A cysteine sits in the patch we are trying to bind, at the end of a short, mostly nonpolar stretch of helix. It belongs to our target, a cytochrome c domain-containing protein from Acidiferrobacter sp. SPIII_3, and the binder facing it is a nanobody. Every structure and every effect on binding here is a computed guess, presumably a reasonable one, and none is measured.

The target: MAPPVAAPGQSANPKLVAAGRKLFMGGKIADHLPACMACHGATGRGLLPWFPRLAGQHQAYVIAQLQAFKDKTRTNDPHAIMRTVAGKLSTAQMTALAAYVHTL

The starting nanobody: EVQLVESGGGLVQPGGSLRLSCTTSTSISSLFSIGWYRQAPGKQRELVASILRGGSTNYADSMKGRFTISRDNARNTVFLEMNNLTTEDTAVYYCNALWLSPRRGLPDYWGQGTQVTVSS

Backbone model:
């Protein structure tokens, strides 16, 4: 069987997707980073109005929004929830998370 | 400060059931979320289940259909009912709460954990 061709809307980098999944499902205890699914749901469908749908979202958009929260140029998160979460993320972690949620 | 006390762990045979309890020192309705993580020897602590303040629940995929999280707001207690246990469920189970504080962001609190051992 030939190597599988990436389906539309799926990442071609499985190691990056796996790293994102680990963060999404478990967070990172040492950084006091909660699991993303604790608020956004196991399938990334969210809970309006505070936890928007992440499932299937474009990677560049996810990265830009996480960076904007971290830089505090996006401040419409109630109680600074996402600013606090994004403040604990590295750019590599943002990229991994974006790759994972795109596959949902 | 929020204090969390877990109970209900123990030794159980495969196929058995346990109910874990987590009692909080504050009203559950004032927490942003509360739930359970577990840590098996040599592995990272991972989310098992959570309840958000509004009542929505989330489960890790591997717990689907076997574990149920619930709460009793009057007793400030959150429960994890675990059914059809296997040796893969052996771990220390930790209660975790996220407090929503405008000045402090999203502080997290942990109990000391309760051991669940599934062994024949």
């Amino acid at each position: 069987m030939a190597p599988p061709v990436a389906a539309p809307g799926q990442s071609a980098n499985p190691k990056l997707v796996a790293a994102g999944r680990k963060l999404f499902m478990g967070g990172k205890i040492a950084d006091h980073l909660p699991a993303c699914m604790a608020c956004h749901g196991a399938t990334g469908r969210g809970l309006l109005p505070w936890f928007p749908r992440l499932a299937g979202q474009h990677q560049a958009y996810v990265i830009a929004q996480l960076q904007a929260f971290k830089d505090k140029t996006r401040t419409n998160d109630p109680h600074a929830i996402m600013r606090t979460v994004a403040g604990k993320l590295s750019t590599a972690q943002m990229t991994a998370l974006a790759a994972y949620v795109h596959t949902l | 400060e929020v204090q969390l006390v877990e109970s209900g762990g123990g030794l159980v045979q495969p196929g058995g059931s346990l109910r874990l309890s987590c009692t909080t020192s504050t009203s559950i309705s004032s927490l942003f979320s509360i739930g359970w993580y577990r840590q098996a020897p040599g592995k990272q602590r991972e989310l098992v289940a959570s309840i958000l303040r509004g009542g929505s629940t989330n489960y890790a995929d591997s717990m689907k259909g076997r574990f149920t999280i619930s709460r009793d707001n009057a007793r400030n207690t959150v429960f994890l009912e675990m059914n059809n246990l296997t040796t893969e469920d052996t771990a220390v189970y930790y209660c975790n709460a996220l407090w929503l504080s405008p000045r402090r962001g999203l502080p997290d609190y942990w109990g000391q954990g309760t051991q669940v051992t599934v062994s024949s």

Residues are numbered sequentially along each chain, with no antibody scheme. At the start, the binder's F32, in CDR1, rests against that cysteine, C39, and the target's F51 and I81. In CDR2, L52 also meets F51, while N58 hydrogen-bonds to the target backbone at M37 and A38. In CDR3, L98, L100 and L106 touch the target's P34, H79 and T84 respectively, and D108 hydrogen-bonds to the target's H32. The framework joins in through Y37, Q44, R45, L47 and W110.

Each candidate is built on the best design so far, which we call the reference, and is judged against it.

Compare a candidate carrying F32→I, S56→I and L100→S with the starting design: which is predicted to bind more tightly?

Result: The starting design. There, the binder's F32 lies against the target's C39, F51 and I81, S56 grazes the target's L47, and L100 meets its H79. The candidate has no reliable pose, so we can only infer that giving up a ring and a leucine removes useful nonpolar surface.

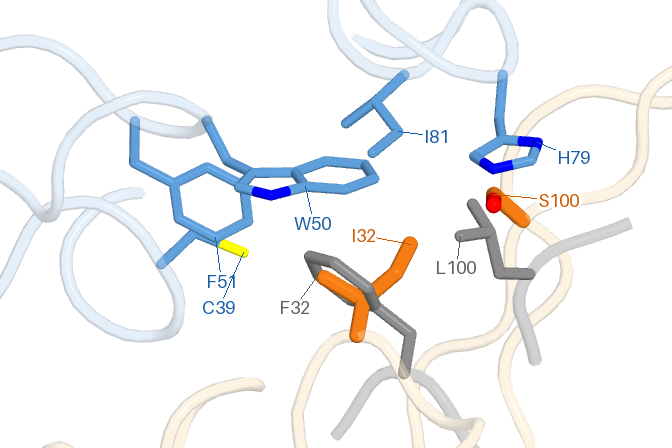
F32→I and L100→S near the target's C39, F51, H79 and I81, with old side chains gray, new ones orange and target residues blue. Each close-up shows one of several predicted models, with close polar atoms joined by dashes; the text counts only contacts that most of the models share.

What do L52→Y and G105→Y do to the modelled strength of the complex?

Result: They weaken it greatly. In the reference, L52 leans on the target's F51, and G105, in CDR3, just reaches the target's T84. Either tyrosine might be too bulky, and replacing glycine also restricts a loop's backbone, but the new placement is too uncertain to tell us.

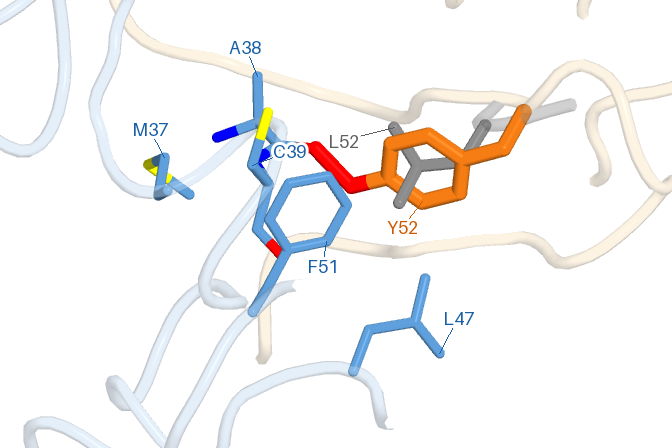
L52→Y beside the target's A38, C39, L47 and F51.

Are S50→I and L52→M expected to hurt binding?

Result: Yes, they are. These CDR2 changes replace a serine that skims the target's A38 and the leucine against the target's F51. Flexible methionine may fill the space less well than branched leucine, though without a trustworthy pose we cannot fault either change in particular.

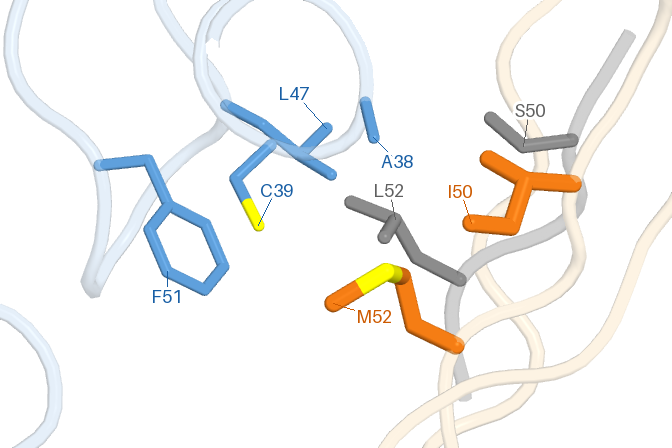
L52→M and S50→I with the target's A38, C39, L47 and F51.

In which direction do R53→F, Y59→K and L106→Y push predicted binding?

Result: Upward, and this candidate becomes the reference. Where L106 touches only the target's T84, tyrosine also reaches H79 and I81 and hydrogen-bonds to the H79 backbone. A ring tipped with a hydroxyl suits such a mixture of nonpolar surface and exposed backbone.

In CDR2, the new F53 lies against the target's H79, whereas arginine has no lasting contact, and the binder's P102 now meets that histidine too. Position 59 stays at the fringe, near the target's A42. Closer packing around H79 is a likely explanation, although the three changes are not tested separately.

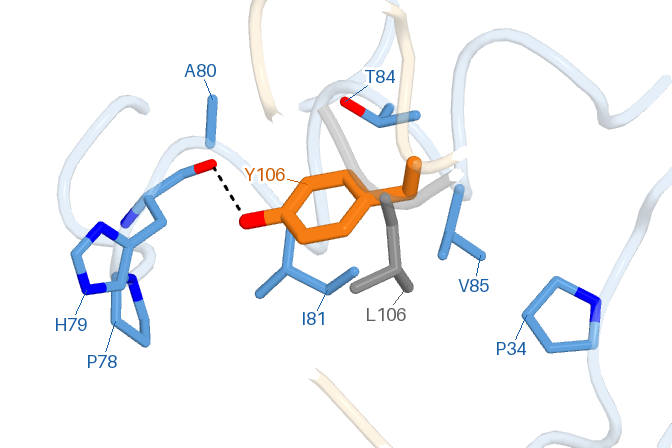
L106→Y among the target's H79, A80, I81 and T84.

Would L52→A and D108→T help or hurt the computed interaction?

Result: Hurt. The reference's L52 now touches both C39 and F51 of the target, and alanine keeps only F51. Threonine at 108 still hydrogen-bonds to the target's H32 and adds a bond through its backbone. Elsewhere, the binder's F53 gains the target's W50, while P102 loses H79. Perhaps the lost packing outweighs these gains, or aspartate's charge matters.

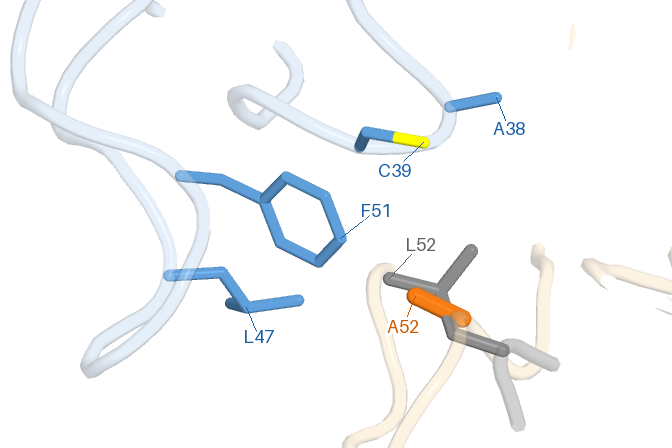
L52→A facing the target's A38, C39, L47 and F51.

Set the F32→Y, L98→Q candidate beside the reference: which is modelled as the tighter binder?

Result: The reference, by a wide margin. Both changes bring polar groups to nonpolar contacts, since F32 sits on the target's F51 and I81, and L98 on its P34. Burying a hydroxyl or amide without a partner is costly, which may be the trouble, but no dependable pose emerges to confirm it.

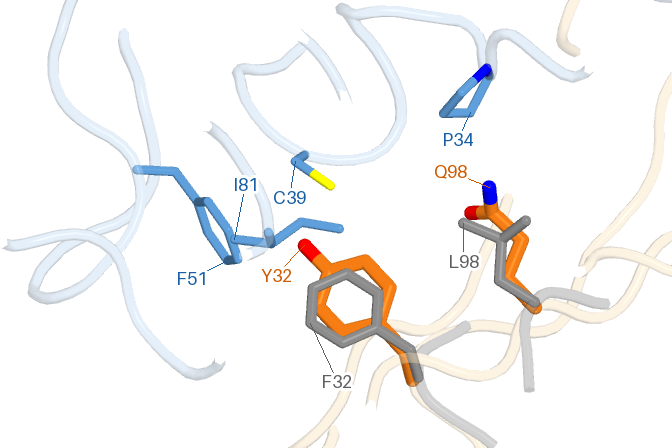
F32→Y and L98→Q, laid onto the reference pose, with the target's P34, C39, F51 and I81.

What do S50→D and S56→K do to the predicted strength of the complex?

Result: They weaken it sharply. In this reference, S50 hydrogen-bonds to the target's A38 backbone and S56 rests on the target's L47. The candidate cannot be placed with confidence. Plausibly, these uncharged surfaces offer a charged side chain nothing in return for the water it must shed.

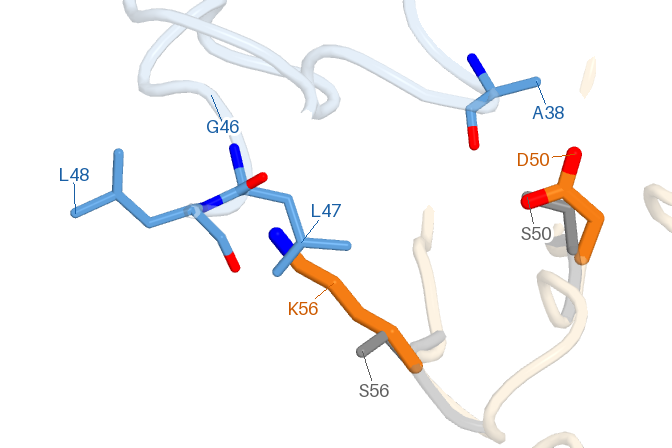
S56→K and S50→D, overlaid on the reference pose, near the target's A38, G46, L47 and L48.

Do L52→H and P102→L hurt computed binding?

Result: Yes, badly. Histidine puts a polar ring where leucine covers the target's C39 and F51. Meanwhile, CDR3 loses the proline that touches the target's H79 and may help hold the loop in shape. Either could matter, and the candidate's own contacts remain unresolved.

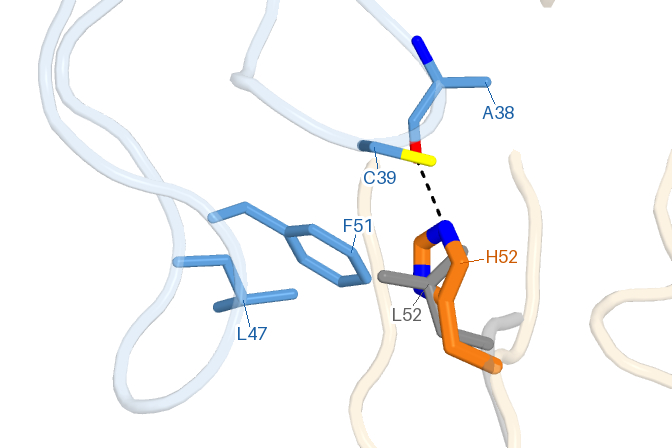
L52→H next to the target's A38, C39, L47 and F51.

Which way do S50→E, F53→I and P102→R move the expected affinity?

Result: Far downward. The binder's F53 and P102 both flank the target's H79, and both are replaced, while a charged glutamate takes over from the serine bonded to the target's A38. Disruption at either spot is a reasonable guess, with no credible pose to check it against.

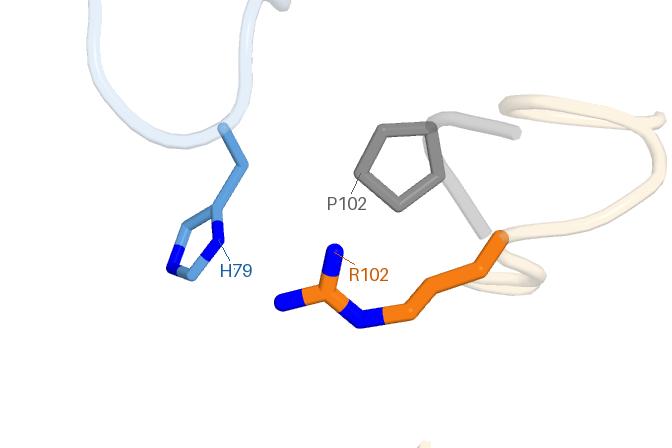
P102→R, placed on the reference pose, with the target's H79.

Would S50→V and R104→V help or hurt the modelled interaction?

Result: Help, so both changes enter the reference. V50 trades serine's hydrogen bond to the target's A38 backbone for packing against that alanine, a natural match for a small nonpolar side chain. The binder's F32 also regains the target's C39, and N58 gains a hydrogen bond to the C39 backbone.

Position 104, in CDR3, holds no stable contact as either arginine or valine. That points toward a better seated CDR2, though an indirect benefit from removing the arginine remains possible.

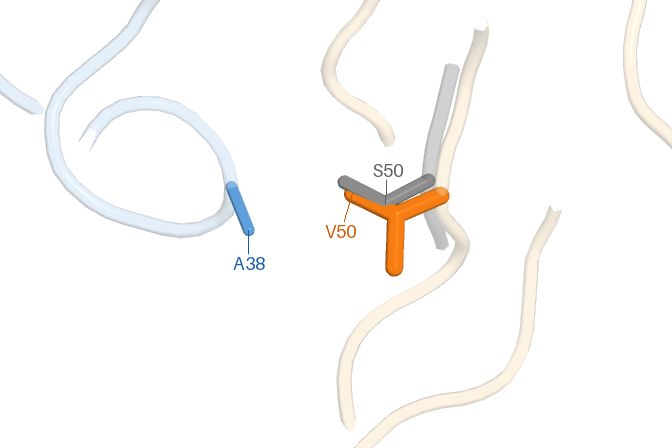
S50→V beside the target's A38.

Compare the K59→R, W99→L candidate with the reference: which is expected to hold the target more tightly?

Result: The candidate, which becomes our reference. Arginine at 59, like lysine, only brushes the target's M37 and A42, and position 99 in CDR3 has no consistent contact before or after. The binder's E46 picks up the target's M25, while N58 loses its bond to the target's C39. These contacts do not really explain the gain.

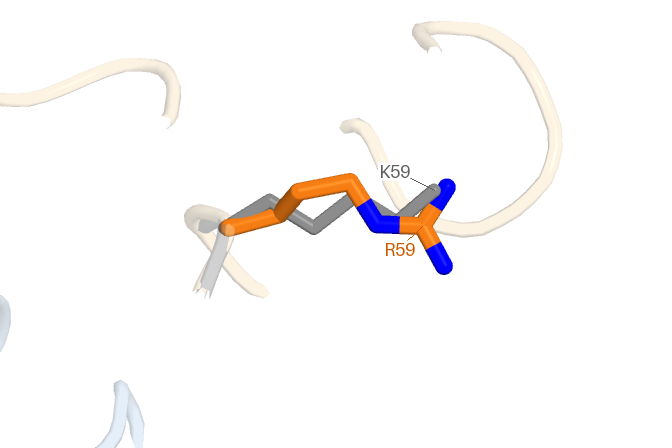
K59→R, with no target residue near enough to draw.

What do F32→A and G105→W do to the computed strength of the complex?

Result: They weaken it severely. Alanine's methyl group can hardly span the target's C39, F51 and I81 as phenylalanine does, and tryptophan adds great bulk where glycine skims the target's T84 and K88. A cavity, crowding or both could follow, but the pose is too doubtful to say.

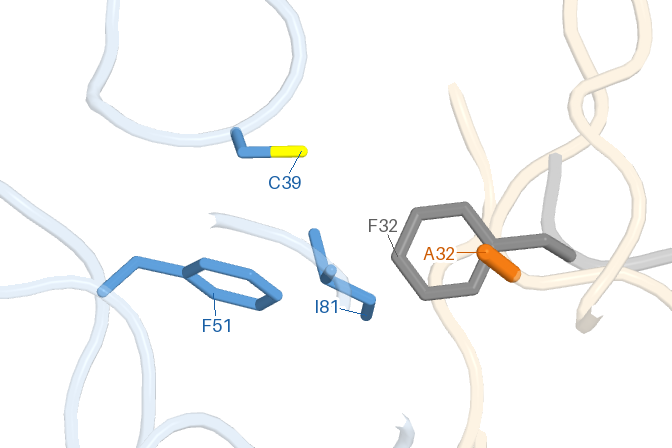
F32→A with the target's C39, F51 and I81.

Are L100→F, Y106→N and D108→Y predicted to hurt binding?

Result: Yes, a great deal. Asparagine at 106 gives up tyrosine's hold on the target's H79, I81 and T84 and bonds to its H32 instead. Y108 spreads over the target's H32, L33 and P34 but lacks aspartate's hydrogen bond.

There are gains: F100 reaches the target's H79, which L100 no longer steadily touches, and the binder's F32, F53 and N58 pick up H79, P78 and C39 respectively. Yet F32 leaves the target's C39, and L98 leaves its P34. The new contacts apparently cannot replace the old ones.

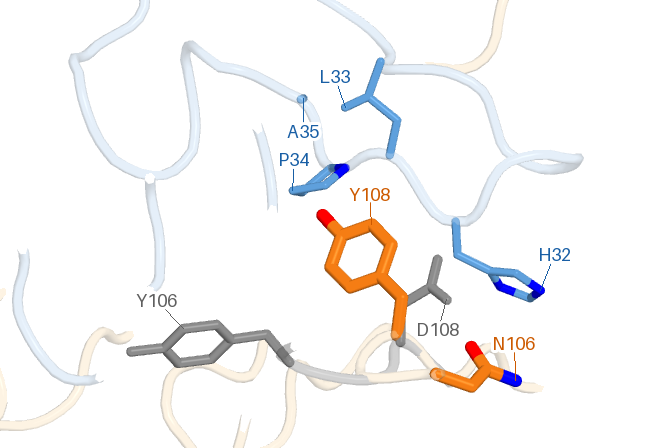
Y106→N and D108→Y near the target's H32, L33, P34 and A35, with the old binder laid onto the new pose.

In which direction do P102→F and D108→F push modelled binding?

Result: Downward. F102 fails to keep proline's contact with the target's H79. F108 covers the target's H32, L33 and P34 without the hydrogen bond, and again the binder's L98 loses P34 and F32 loses C39. Seeing this with both tyrosine and phenylalanine suggests that a ring at 108 displaces existing packing.

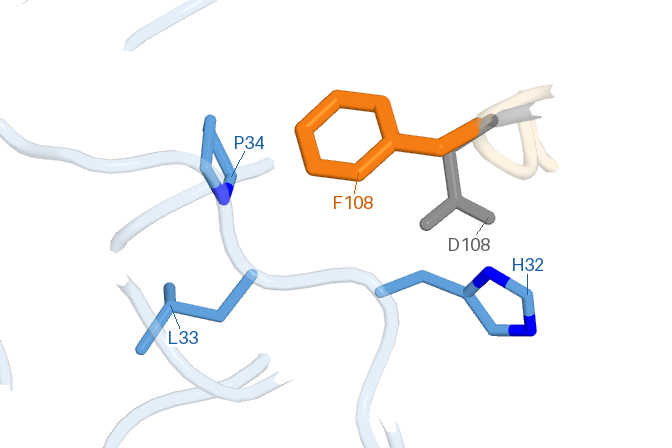
D108→F alongside the target's H32, L33 and P34.

Would L52→V and F53→V help or hurt the predicted interaction?

Result: Hurt, and heavily. V52 only grazes the target's C39 and F51 and their neighbours, where leucine packs against both. V53 falls away from the target's H79, and the binder's F32 slips off C39. Valine is still nonpolar, so the likely problem is reach or shape.

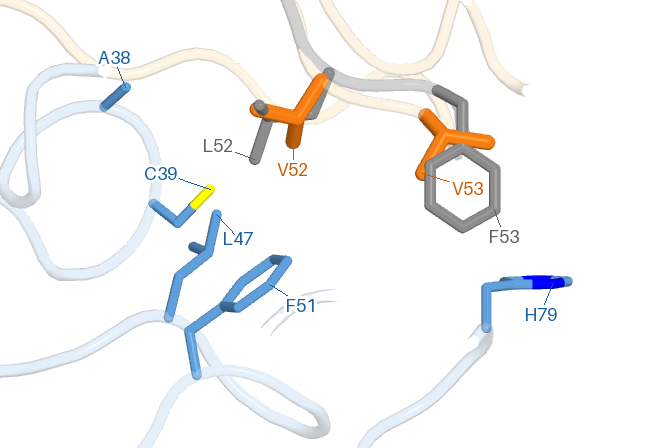
L52→V and F53→V with the target's C39, F51 and H79.

Between the R59→V, Y106→D candidate and the reference, which has the tighter computed binding?

Result: The reference, by far. Aspartate loses tyrosine's hydrogen bond to the target's H79 and its packing on H79, I81 and T84, making a backbone hydrogen bond to the target's K88 instead. V59 loses an already faint contact, the binder's E46 leaves the target's M25, and P107 gains its H32. The missing tyrosine seems the likelier cause, though it is not isolated.

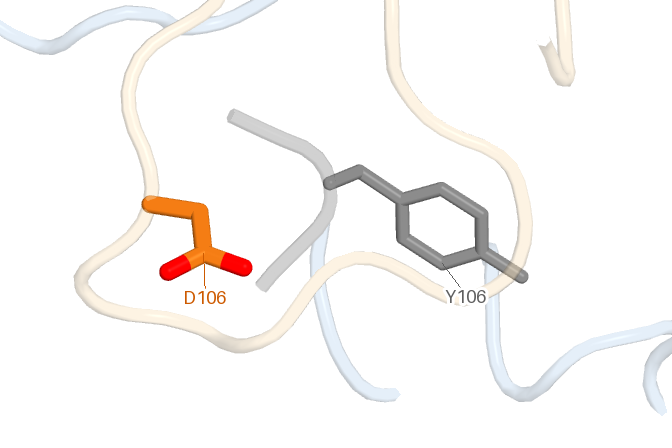
Y106→D, with the old binder laid onto the new pose and no target residue close enough to show.

What do L52→F, F53→L and Y106→V do to the expected strength of the complex?

Result: They weaken it greatly. Both binder rings that meet the target's H79 are removed, and valine has no hydroxyl to offer that residue's backbone. Phenylalanine may also fit poorly where L52 meets the target's C39 and F51. With no convincing pose, these remain inferences.

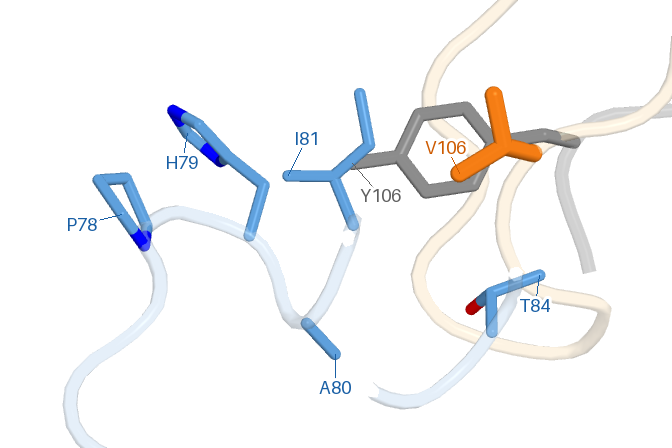
Y106→V near the target's H79, A80, I81 and T84.

Do R59→Y and P102→Q hurt predicted binding?

Result: Yes, they do. Tyrosine at 59 stays as marginal to the target's M37 and A42 as arginine, and Q102 keeps the target's H79 while adding A80. The only visible loss is between the binder's E46 and the target's M25, so the contacts explain little. CDR3 may miss proline's stiffness.

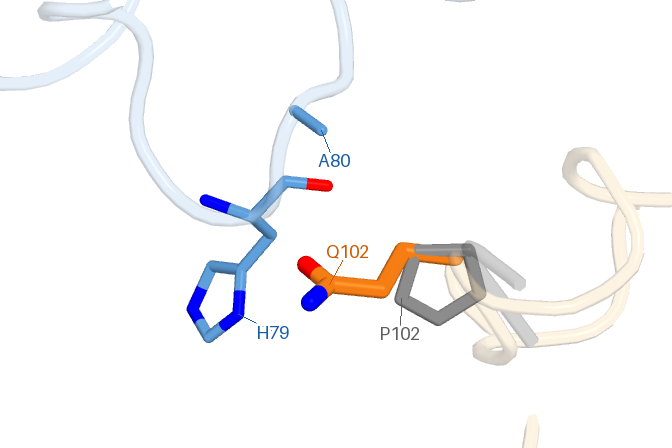
P102→Q beside the target's H79 and A80.

Which way do F32→I and D108→S move the computed affinity?

Result: Steeply downward. Isoleucine lacks the flat ring that lies across the target's C39, F51 and I81, and serine offers the target's H32 a shorter, uncharged partner. No reliable pose is available, but both candidates carrying isoleucine at 32 lose, suggesting that nonpolar character alone is not enough there.

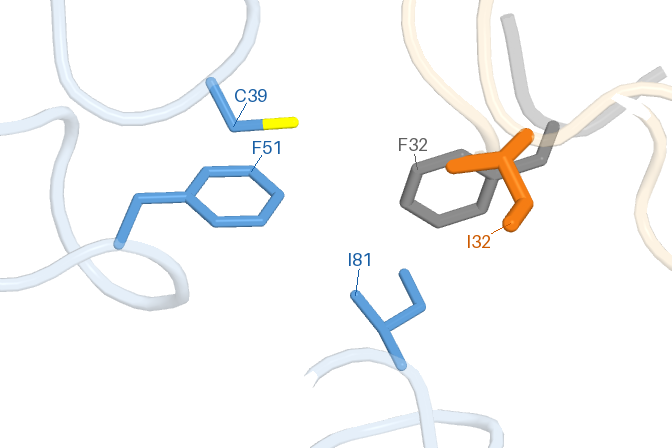
F32→I facing the target's C39, F51 and I81.

The best design overall therefore carries S50→V, R53→F, Y59→R, W99→L, R104→V and L106→Y. It is predicted to bind far better than the start, with moderate confidence in the modelled interface.

Its sequence: EVQLVESGGGLVQPGGSLRLSCTTSTSISSLFSIGWYRQAPGKQRELVAVILFGGSTNRADSMKGRFTISRDNARNTVFLEMNNLTTEDTAVYYCNALLLSPRVGYPDYWGQGTQVTVSS

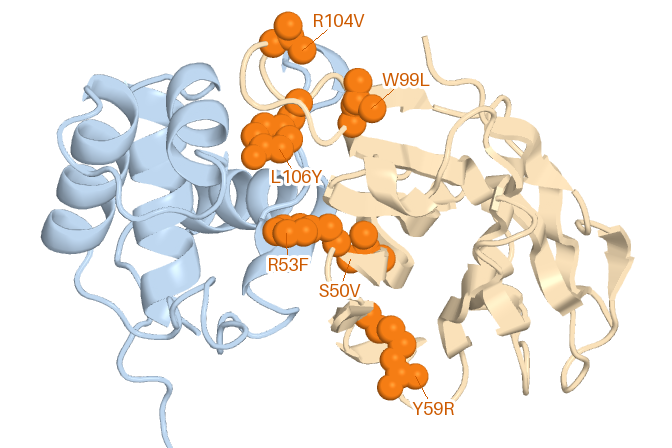
The whole final complex, with the target pale blue, the binder pale orange and side chains that differ from the start as orange spheres.

So what does this target want from a binder? Every candidate combines changes, so preferences at single positions are inferences. Over the target's A38, C39, F51 and I81, the predictions favor nonpolar side chains of particular sizes: phenylalanine at binder position 32, a compact valine at 50 and leucine at 52. Around the target's H79, they favor the binder's F53, P102 and Y106, with the tyrosine supplying both broad packing and a hydrogen bond to the target backbone.

At the target's H32, they favor a small hydrogen-bonding partner, D108, with the binder's L98 resting on the nearby P34. The binder's Y37 and N58 bond to the target backbone, while its Q44, R45, E46, L47 and W110 extend the interface across the framework. Binder positions 59, 99 and 104 change along the way but show no clear contact role.

The predictions argue against charges at binder positions 50 and 56, against shrinking or adding polarity to F32 or L52, and against rings at 52, 105 or 108. They also disfavor giving up F53, P102 or Y106, even when the replacement finds new contacts of its own.